Client: The binder covers a patch of helices, loops and a little strand on orotate phosphoribosyltransferase from the Terrabacteria group.

The target is: MEDTLRSMVGVRRGHFRLESGHHGDLWLDLDSLFHRPVRLRPMVESLARRIAGHGADMVCGPLSGGAFVAQMVALELDIEFCHTERTEAPQGDGLYSARYRLPRGVSVRGRRVAVVDDVINAGSAVRSTLTALRTGQADPVAIGALLTLGTPASALAADQGIALEAVGRLDNTLWEPQDCPLCAAGEALQDLVVHDSDAG

The starting minibinder, 79 residues long, is: GLSPEQMRIVRVGASEMEEAVRENPDGRDMSADQMVDIAFEVAVDAQKNPAAGEEVLANRPEYKAALREELKRQLGIED

Predicted starting complex, target first:
Amino acid sequence: MEDTLRSMVGVRRGHFRLESGHHGDLWLDLDSLFHRPVRLRPMVESLARRIAGHGADMVCGPLSGGAFVAQMVALELDIEFCHTERTEAPQGDGLYSARYRLPRGVSVRGRRVAVVDDVINAGSAVRSTLTALRTGQADPVAIGALLTLGTPASALAADQGIALEAVGRLDNTLWEPQDCPLCAAGEALQDLVVHDSDAG
Amino acid sequence: GLSPEQMRIVRVGASEMEEAVRENPDGRDMSADQMVDIAFEVAVDAQKNPAAGEEVLANRPEYKAALREELKRQLGIED
Repeated sequence: MEDTLRSMVGVRRGHFRLESGHHGDLWLDLDSLFHRPVRLRPMVESLARRIAGHGADMVCGPLSGGAFVAQMVALELDIEFCHTERTEAPQGDGLYSARYRLPRGVSVRGRRVAVVDDVINAGSAVRSTLTALRTGQADPVAIGALLTLGTPASALAADQGIALEAVGRLDNTLWEPQDCPLCAAGEALQDLVVHDSDAG
Repeated sequence: GLSPEQMRIVRVGASEMEEAVRENPDGRDMSADQMVDIAFEVAVDAQKNPAAGEEVLANRPEYKAALREELKRQLGIED
């Protein structure tokens, strides 16, 4: 399963700025997989089985790719689905972060929610989605992903006191911008957050 | 206590919590502990610099204490 997922996912090495503000040397292209969702079915079925034991009655994922996977998992488990959507963070004194919100009219109060993303790297979209769910007084019971990169997803799950369920894992390296060796080497930075503000 | 820069982070977290509660009626009857926990996560998420976010996480008790005081002022929450 993990080797199959790695062979299906478009891997790019380079110099990237992530939504979290970290610099990284790995980016994954999942868009081609979402064009043919049947290719994802074995991974979605595996993820759904991993999530099934946590008692979720709703699956939530951040738009875009997280919501696509979350909806497939919800379908597999025959439970409800909702998504979070990116909004602009407040701009004061240089503070900035992507914020994710539940759509108007969606109530999650009292629901046991599995939070699902397609790929978790730094985890900022998942963290923001957890915040939105807790503000609506949902009970997040698991974090799920097709793929996690490095250890940030595990650290987030441990900090939040909830389980992490992942189908596969790849190692990668994240740096603070001031410590980034790719910056030190003069390599051009690709700002995927600016290029596609929906990237999670 | 917290530095002036750290208190700015506290004020951001508290202000975002107030806005979130205003926007989501399901959050209006949260306990003080729930609001402080969420405001802390919001303060972490608001940092554009990963090192600043990690500093907030590393000082959770100090930030939570300050957030509780700030939320008392802004929202009237009880201990």

Consultant: That surface offers several arginines, along with threonines and a leucine-bearing loop. All structures and outcomes here are computed, not measured, and reflect how a model judges each variant's interface. Each candidate is compared with the template, the best design so far.

Client: Is Asp26→His + Gln47→Val predicted to improve on the start? Binder Asp26 hydrogen-bonds to target Ser107, with backbone bonds to Arg109 and Gln137. Binder Gln47 grazes target Leu95 and Ser97.

Consultant: No, a large step backward. The model cannot place this candidate confidently. Disrupting the aspartate's network is a plausible cause, though the mutations are not separated.

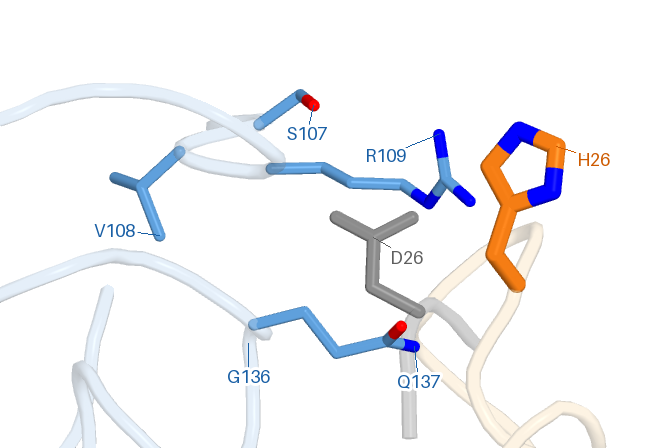
Asp26→His near target Ser107, Arg109 and Gln137, with the old side chain gray, the new one orange and target residues blue. Dashes in these pictures mark polar contacts in a single prediction; the description keeps to bonds found in a majority of the models.

Client: What's the binding outcome of Lys48→Tyr? This loop lysine rests against target Gly94 and Tyr96.

Consultant: No meaningful predicted shift. The tyrosine lies against target Leu95 instead, apparently an even trade.

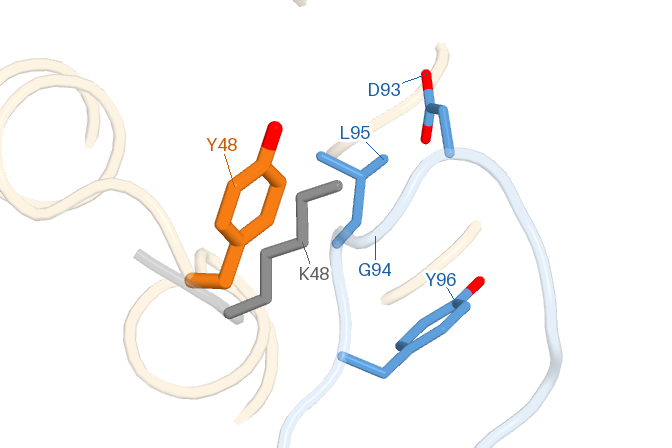
Lys48→Tyr beside target Gly94, Leu95 and Tyr96.

Client: Rate Asn49→Lys as positive, negative or null for affinity. The loop asparagine only brushes target Glu176.

Consultant: Strongly negative, the model predicts. No reliable placement emerges, and that faint original contact does not explain why.

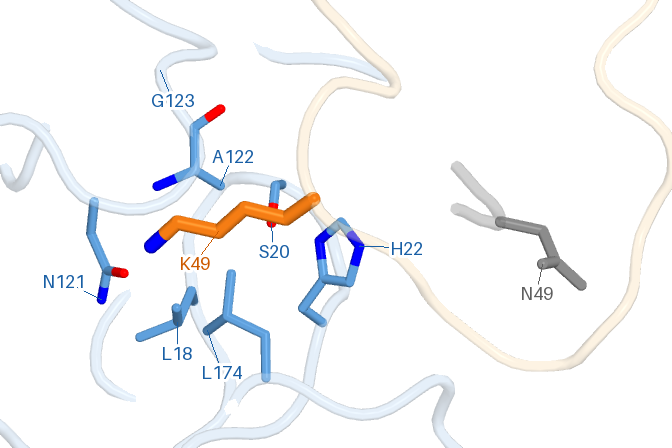
Asn49→Lys laid onto the template's pose, near target Ser20, His22 and Asn121.

Client: Is Asp45→Leu + Gln47→Leu expected to beat the template? Asp45, on binder helix 2, forms a salt bridge with target Arg127 and a backbone hydrogen bond with Ser97. Binder Gln47 skims target Leu95 and Ser97.

Consultant: Yes, a large improvement, and this becomes the template. Binder Leu45 nestles against target Ser124, Arg127 and Ser128, while binder Leu47 finds no steady partner. Binder Ile38 and Glu41 also reach target Thr131. Nonpolar packing may suit this target helix better than the charge pair, though neither mutation is tested alone.

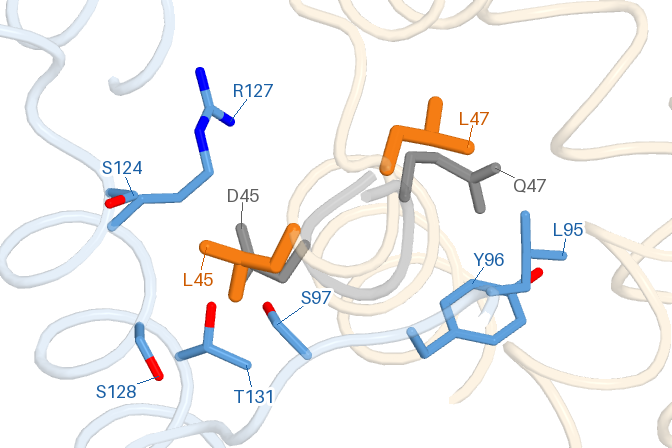
Asp45→Leu + Gln47→Leu with target Leu95, Ser124, Arg127 and Ser128.

Client: What does Ala20→Gln do to binding? The alanine, on helix 1, scarcely reaches target Arg99 and Thr135.

Consultant: A predicted improvement, so it joins the template. Glutamine leans on target Arg99 and hydrogen-bonds to Thr135, probably because it spans a gap that alanine leaves.

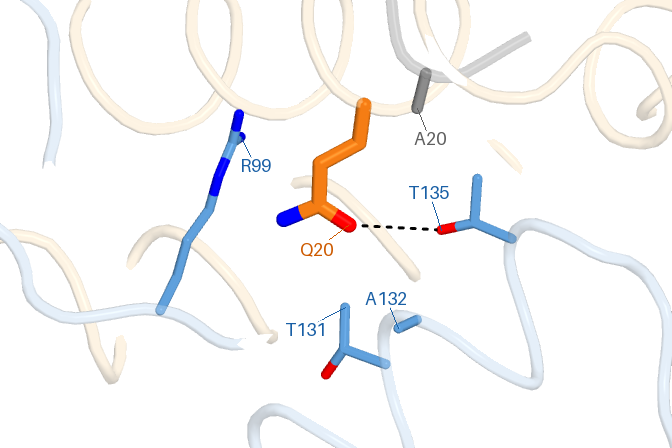
Ala20→Gln near target Arg99 and Thr135.

Client: How would you rate Arg8→Pro + Glu19→Pro? On helix 1, the arginine contacts target Leu95 and the glutamate grazes target Arg99.

Consultant: Strongly negative in the prediction, with no dependable bound arrangement. Proline lacks the backbone hydrogen a helix needs, so these mutations likely distort helix 1.

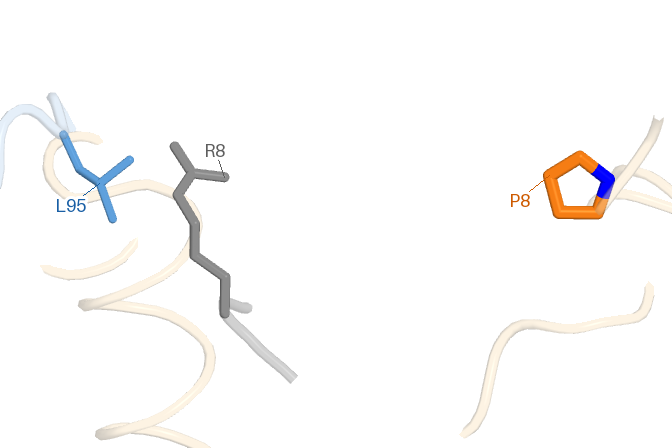
Arg8→Pro laid onto the template's pose, near target Leu95.

Client: Is Pro50→Leu + Ala51→Tyr a predicted improvement? On helix 3, the proline sits against target Gly21, His22 and Pro177, and the alanine brushes target Glu176 and Gln178.

Consultant: No, a big step backward. The binder shifts, the leucine merely skims target Leu95, and the tyrosine has no stable partner. Binder Gln20 also loses its hydrogen bond to target Thr135. The larger side chains may not fit the original arrangement.

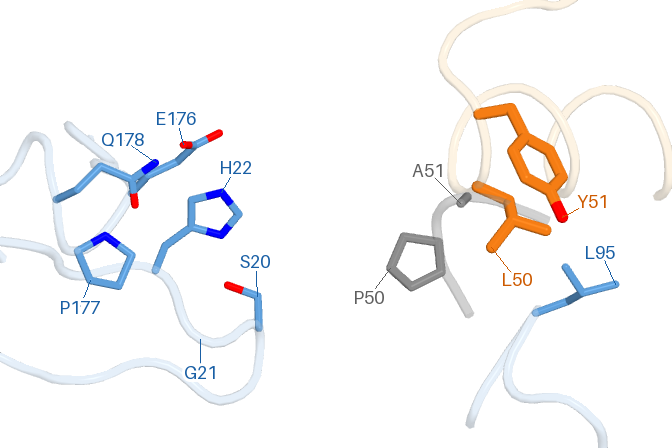
Pro50→Leu + Ala51→Tyr with target His22, Leu95, Glu176 and Pro177.

Client: What's the outcome of Glu19→Gln + Glu41→Gln? Binder Glu19 grazes target Arg99. Glu41, on binder helix 2, pairs with target Arg127, contacts Thr131 and hydrogen-bonds to Gln160, though it lies near the like-charged Asp159.

Consultant: A large reduction in predicted binding. Binder Gln19 meets target Arg99, while binder Gln41 trades its old partners for target Arg134. Losing the salt bridge plausibly outweighs any relief from repulsion, although either mutation could contribute.

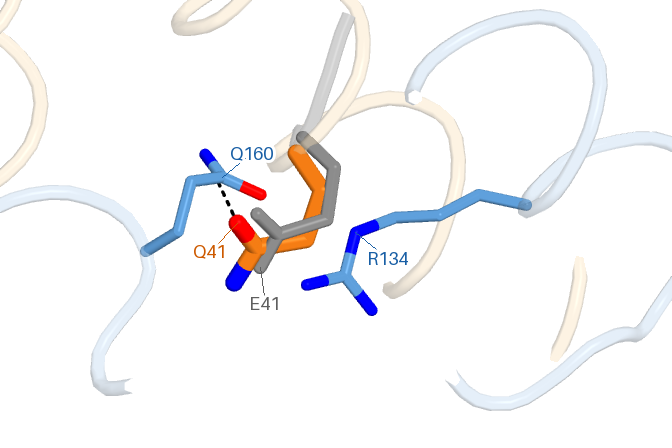
Glu41→Gln near target Arg134 and Gln160, with the old binder laid onto the new pose.

Client: Rate Met30→Leu for affinity. This loop methionine lies against target Thr135 and Gln137.

Consultant: Null is the expectation. Leucine keeps both contacts, so a similarly sized nonpolar side chain seems to serve. The template keeps methionine.

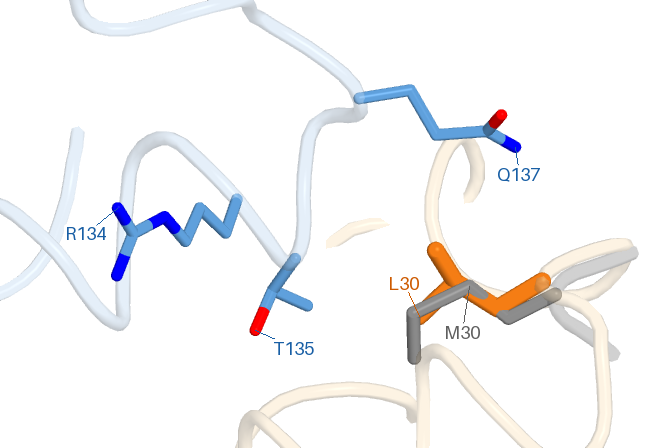
Met30→Leu beside target Thr135 and Gln137.

Client: Is Asp26→Ala + Glu41→Asn predicted to do better? The aspartate engages target Ser107, Arg109 and Gln137, and the glutamate engages target Arg127, Thr131 and Gln160.

Consultant: No, far worse, and the model settles on no trustworthy placement. Removing two acidic groups near target arginines probably weakens two anchors at once.

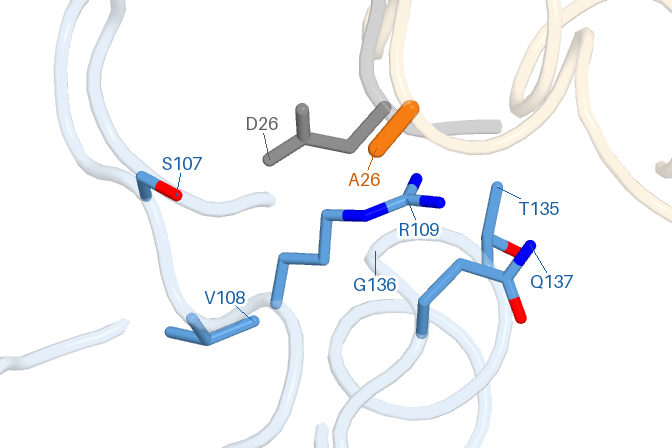
Asp26→Ala near target Ser107, Arg109 and Gln137.

Client: What happens with Gly27→Ala + Val42→Phe? The loop glycine shares a backbone hydrogen bond with target Thr135, and the helix 2 valine hardly reaches target Thr131.

Consultant: A predicted improvement, and both enter the template. Binder Phe42 presses against target Thr131, while binder Ala27 only brushes target Thr135. Binder Glu16 and Glu19 gain salt bridges to target Arg101, though binder Gln20 loses its hydrogen bond. The ring may fill spare room, but the credit belongs to the pair.

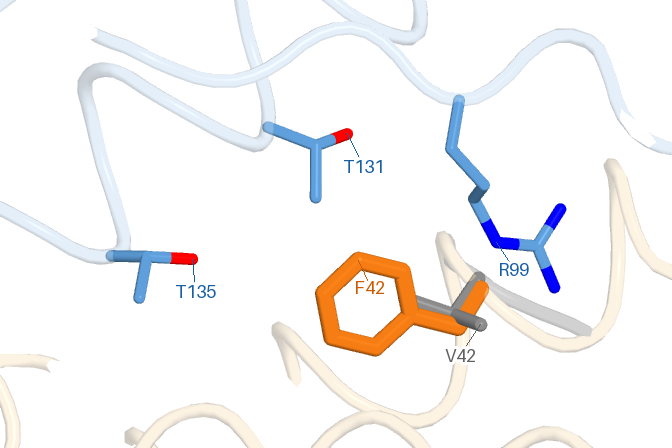
Val42→Phe with target Arg99, Thr131 and Thr135.

Client: Is Glu16→Gln + Leu47→Gln positive, negative or null? The helix 1 glutamate bridges target Arg99 and Arg101, and the leucine now rests on target Leu95.

Consultant: Most likely null, by the prediction. Binder Gln16 hydrogen-bonds to target Arg99, perhaps offsetting the lost charge, and binder Gln47 grazes target Tyr96. This hints that binder Leu45 matters more in the earlier leucine pair.

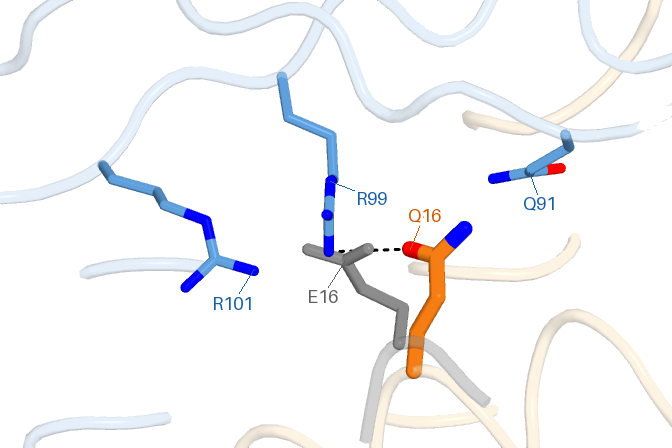
Glu16→Gln near target Arg99 and Arg101.

Client: Is Gln20→Gly + Pro50→Ser expected to improve things? The glutamine contacts target Thr135, and the proline target His22.

Consultant: No, a step backward. Glycine scarcely meets target Thr135, and serine makes a backbone hydrogen bond with target Glu176. Both mutations add flexibility, which may loosen their helices.

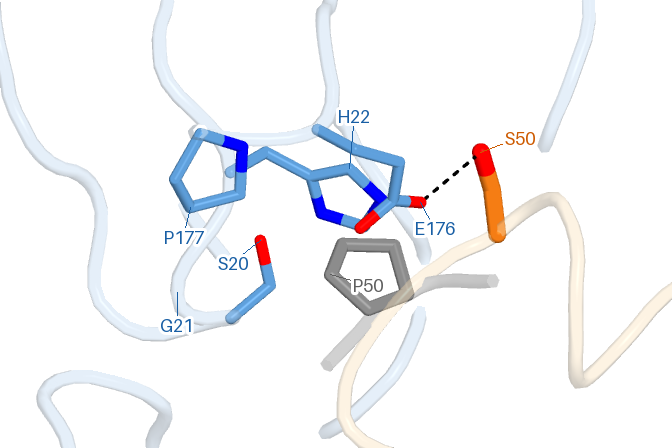
Pro50→Ser near target His22 and Glu176.

Client: What's the binding outcome of Glu23→Pro + Leu57→Tyr? The helix 1 glutamate pairs with target Arg101, and the helix 3 leucine skims target Arg127 and Asp159.

Consultant: A large predicted reduction. Tyrosine hydrogen-bonds to target Arg127 and Gln160, but proline has no lasting contact, and binder Glu19 also loses its bridge to target Arg101. Proline's disturbance of helix 1 probably outweighs the new bonds.

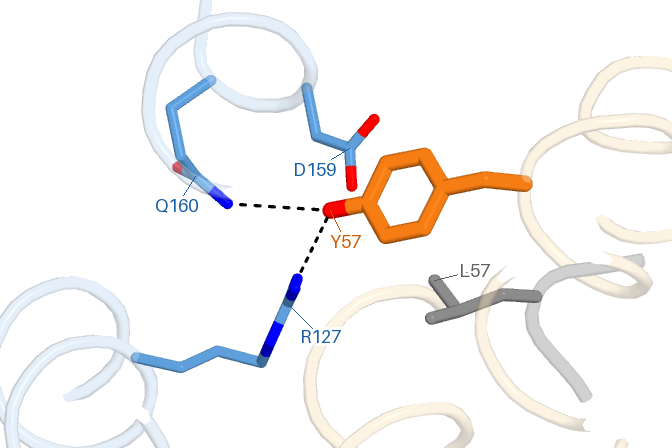
Leu57→Tyr with target Arg127, Asp159 and Gln160.

Client: Rate Asp26→Leu + Asp29→His. Both loop aspartates form salt bridges with target Arg109 and hydrogen bonds with Gln137, and the first also bonds to target Ser107.

Consultant: Strongly negative, as modelled. Leucine still touches target Arg109 and keeps a backbone bond to Gln137, but histidine holds nothing steadily. Both salt bridges vanish, suggesting that this arginine wants acidic partners.

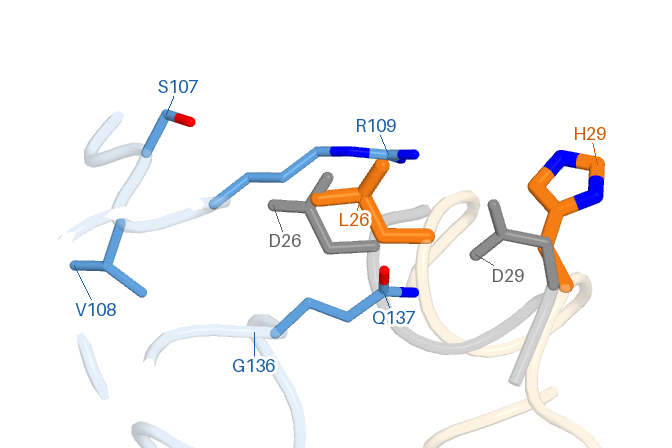
Asp26→Leu + Asp29→His near target Ser107, Arg109 and Gln137.

Client: Is Glu16→Met + Asp29→Met predicted to beat the template? The glutamate pairs with target Arg99 and Arg101, and the aspartate engages target Arg109 and Gln137.

Consultant: No, a step backward. Binder Met16 lies along target Arg99, binder Met29 just brushes target Gln137, and binder Asp26 loses hydrogen bonds to target Ser107 and Arg109. Since an earlier candidate tolerates neutral glutamine at binder position 16, I suspect the lost aspartate.

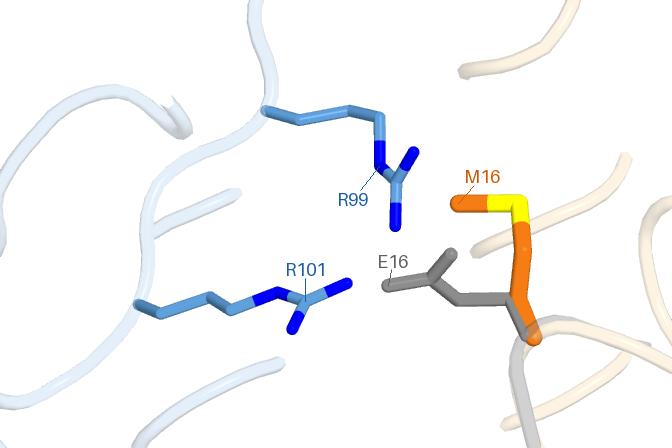
Glu16→Met beside target Arg99 and Arg101.

Client: What comes of Gln20→Ala? The glutamine currently rests against target Thr135.

Consultant: No meaningful shift is predicted, so glutamine stays. Alanine makes only glancing contact with that threonine. Glutamine's earlier advantage may depend on its hydrogen bond and its contact with target Arg99, both already absent from this template.

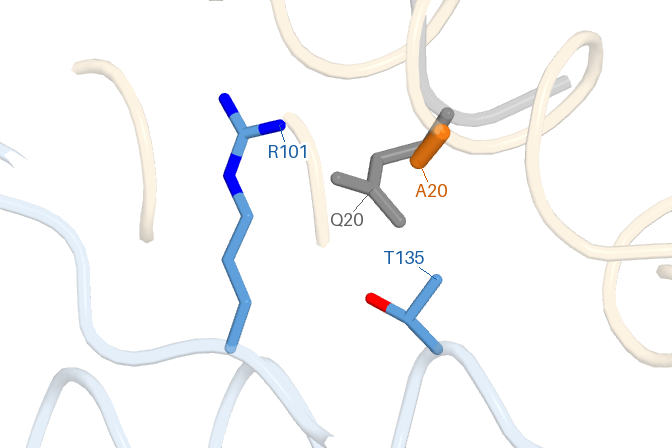
Gln20→Ala near target Arg101 and Thr135.

Client: How do you rate Arg8→Asn + Met30→Thr? The arginine now forms a salt bridge with target Asp93, and the methionine leans on target Gln137.

Consultant: Strongly negative for predicted affinity. Asparagine finds no steady partner, threonine hardly reaches target Gln137, and binder Asp29 loses its hydrogen bond there. Both replacements may be too short, though their effects cannot be separated.

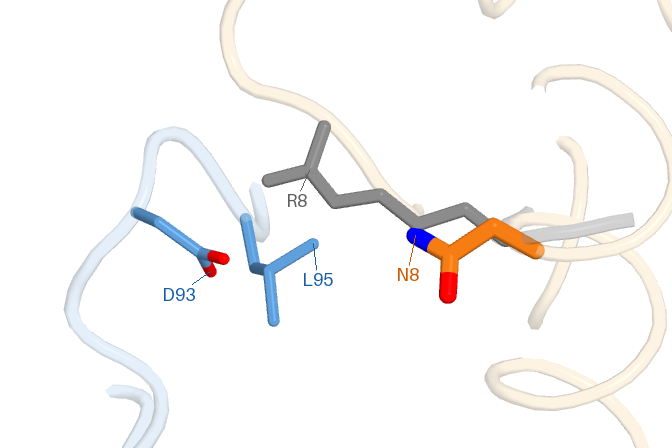
Arg8→Asn near target Asp93 and Leu95.

Client: Which design comes out best overall?

Consultant: The one carrying Ala20→Gln + Gly27→Ala + Val42→Phe + Asp45→Leu + Gln47→Leu. Its predicted binding is far better than the start's, and its interface is modelled confidently.

Its sequence is: GLSPEQMRIVRVGASEMEEQVRENPDARDMSADQMVDIAFEFAVLALKNPAAGEEVLANRPEYKAALREELKRQLGIED

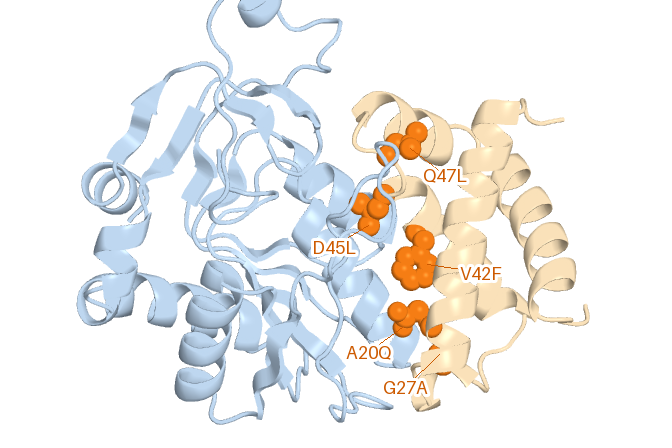
The whole final complex, with the target pale blue, the binder pale orange and side chains that differ from the start as orange spheres.

Client: So what does this target want from a binder?

Consultant: The predictions favor acidic side chains facing its arginines, combined with nonpolar packing against its helix. Binder Asp26 and Asp29 hold target Arg109 and Gln137, and binder Glu41 pairs with target Arg127. Binder Glu16, Glu19 and Glu23 face target Arg101, although the first of those charges seems dispensable.

For packing, they favor binder Leu45 against target Ser124, Arg127 and Ser128, and binder Phe42 against target Thr131, bearing in mind that each arrives with a second mutation. Binder position 30 takes methionine or leucine. Binder Arg8 near target Asp93 and binder Pro50 on target His22 look worth keeping, while binder positions 20, 47 and 48 allow some variation.

They disfavor prolines in binder helix 1, lysine at position 49, bulky replacements at 50 and 51 together, and stripping the acids from 26, 29 or 41. Candidates that add contacts while disturbing these features still fare worse in the predictions.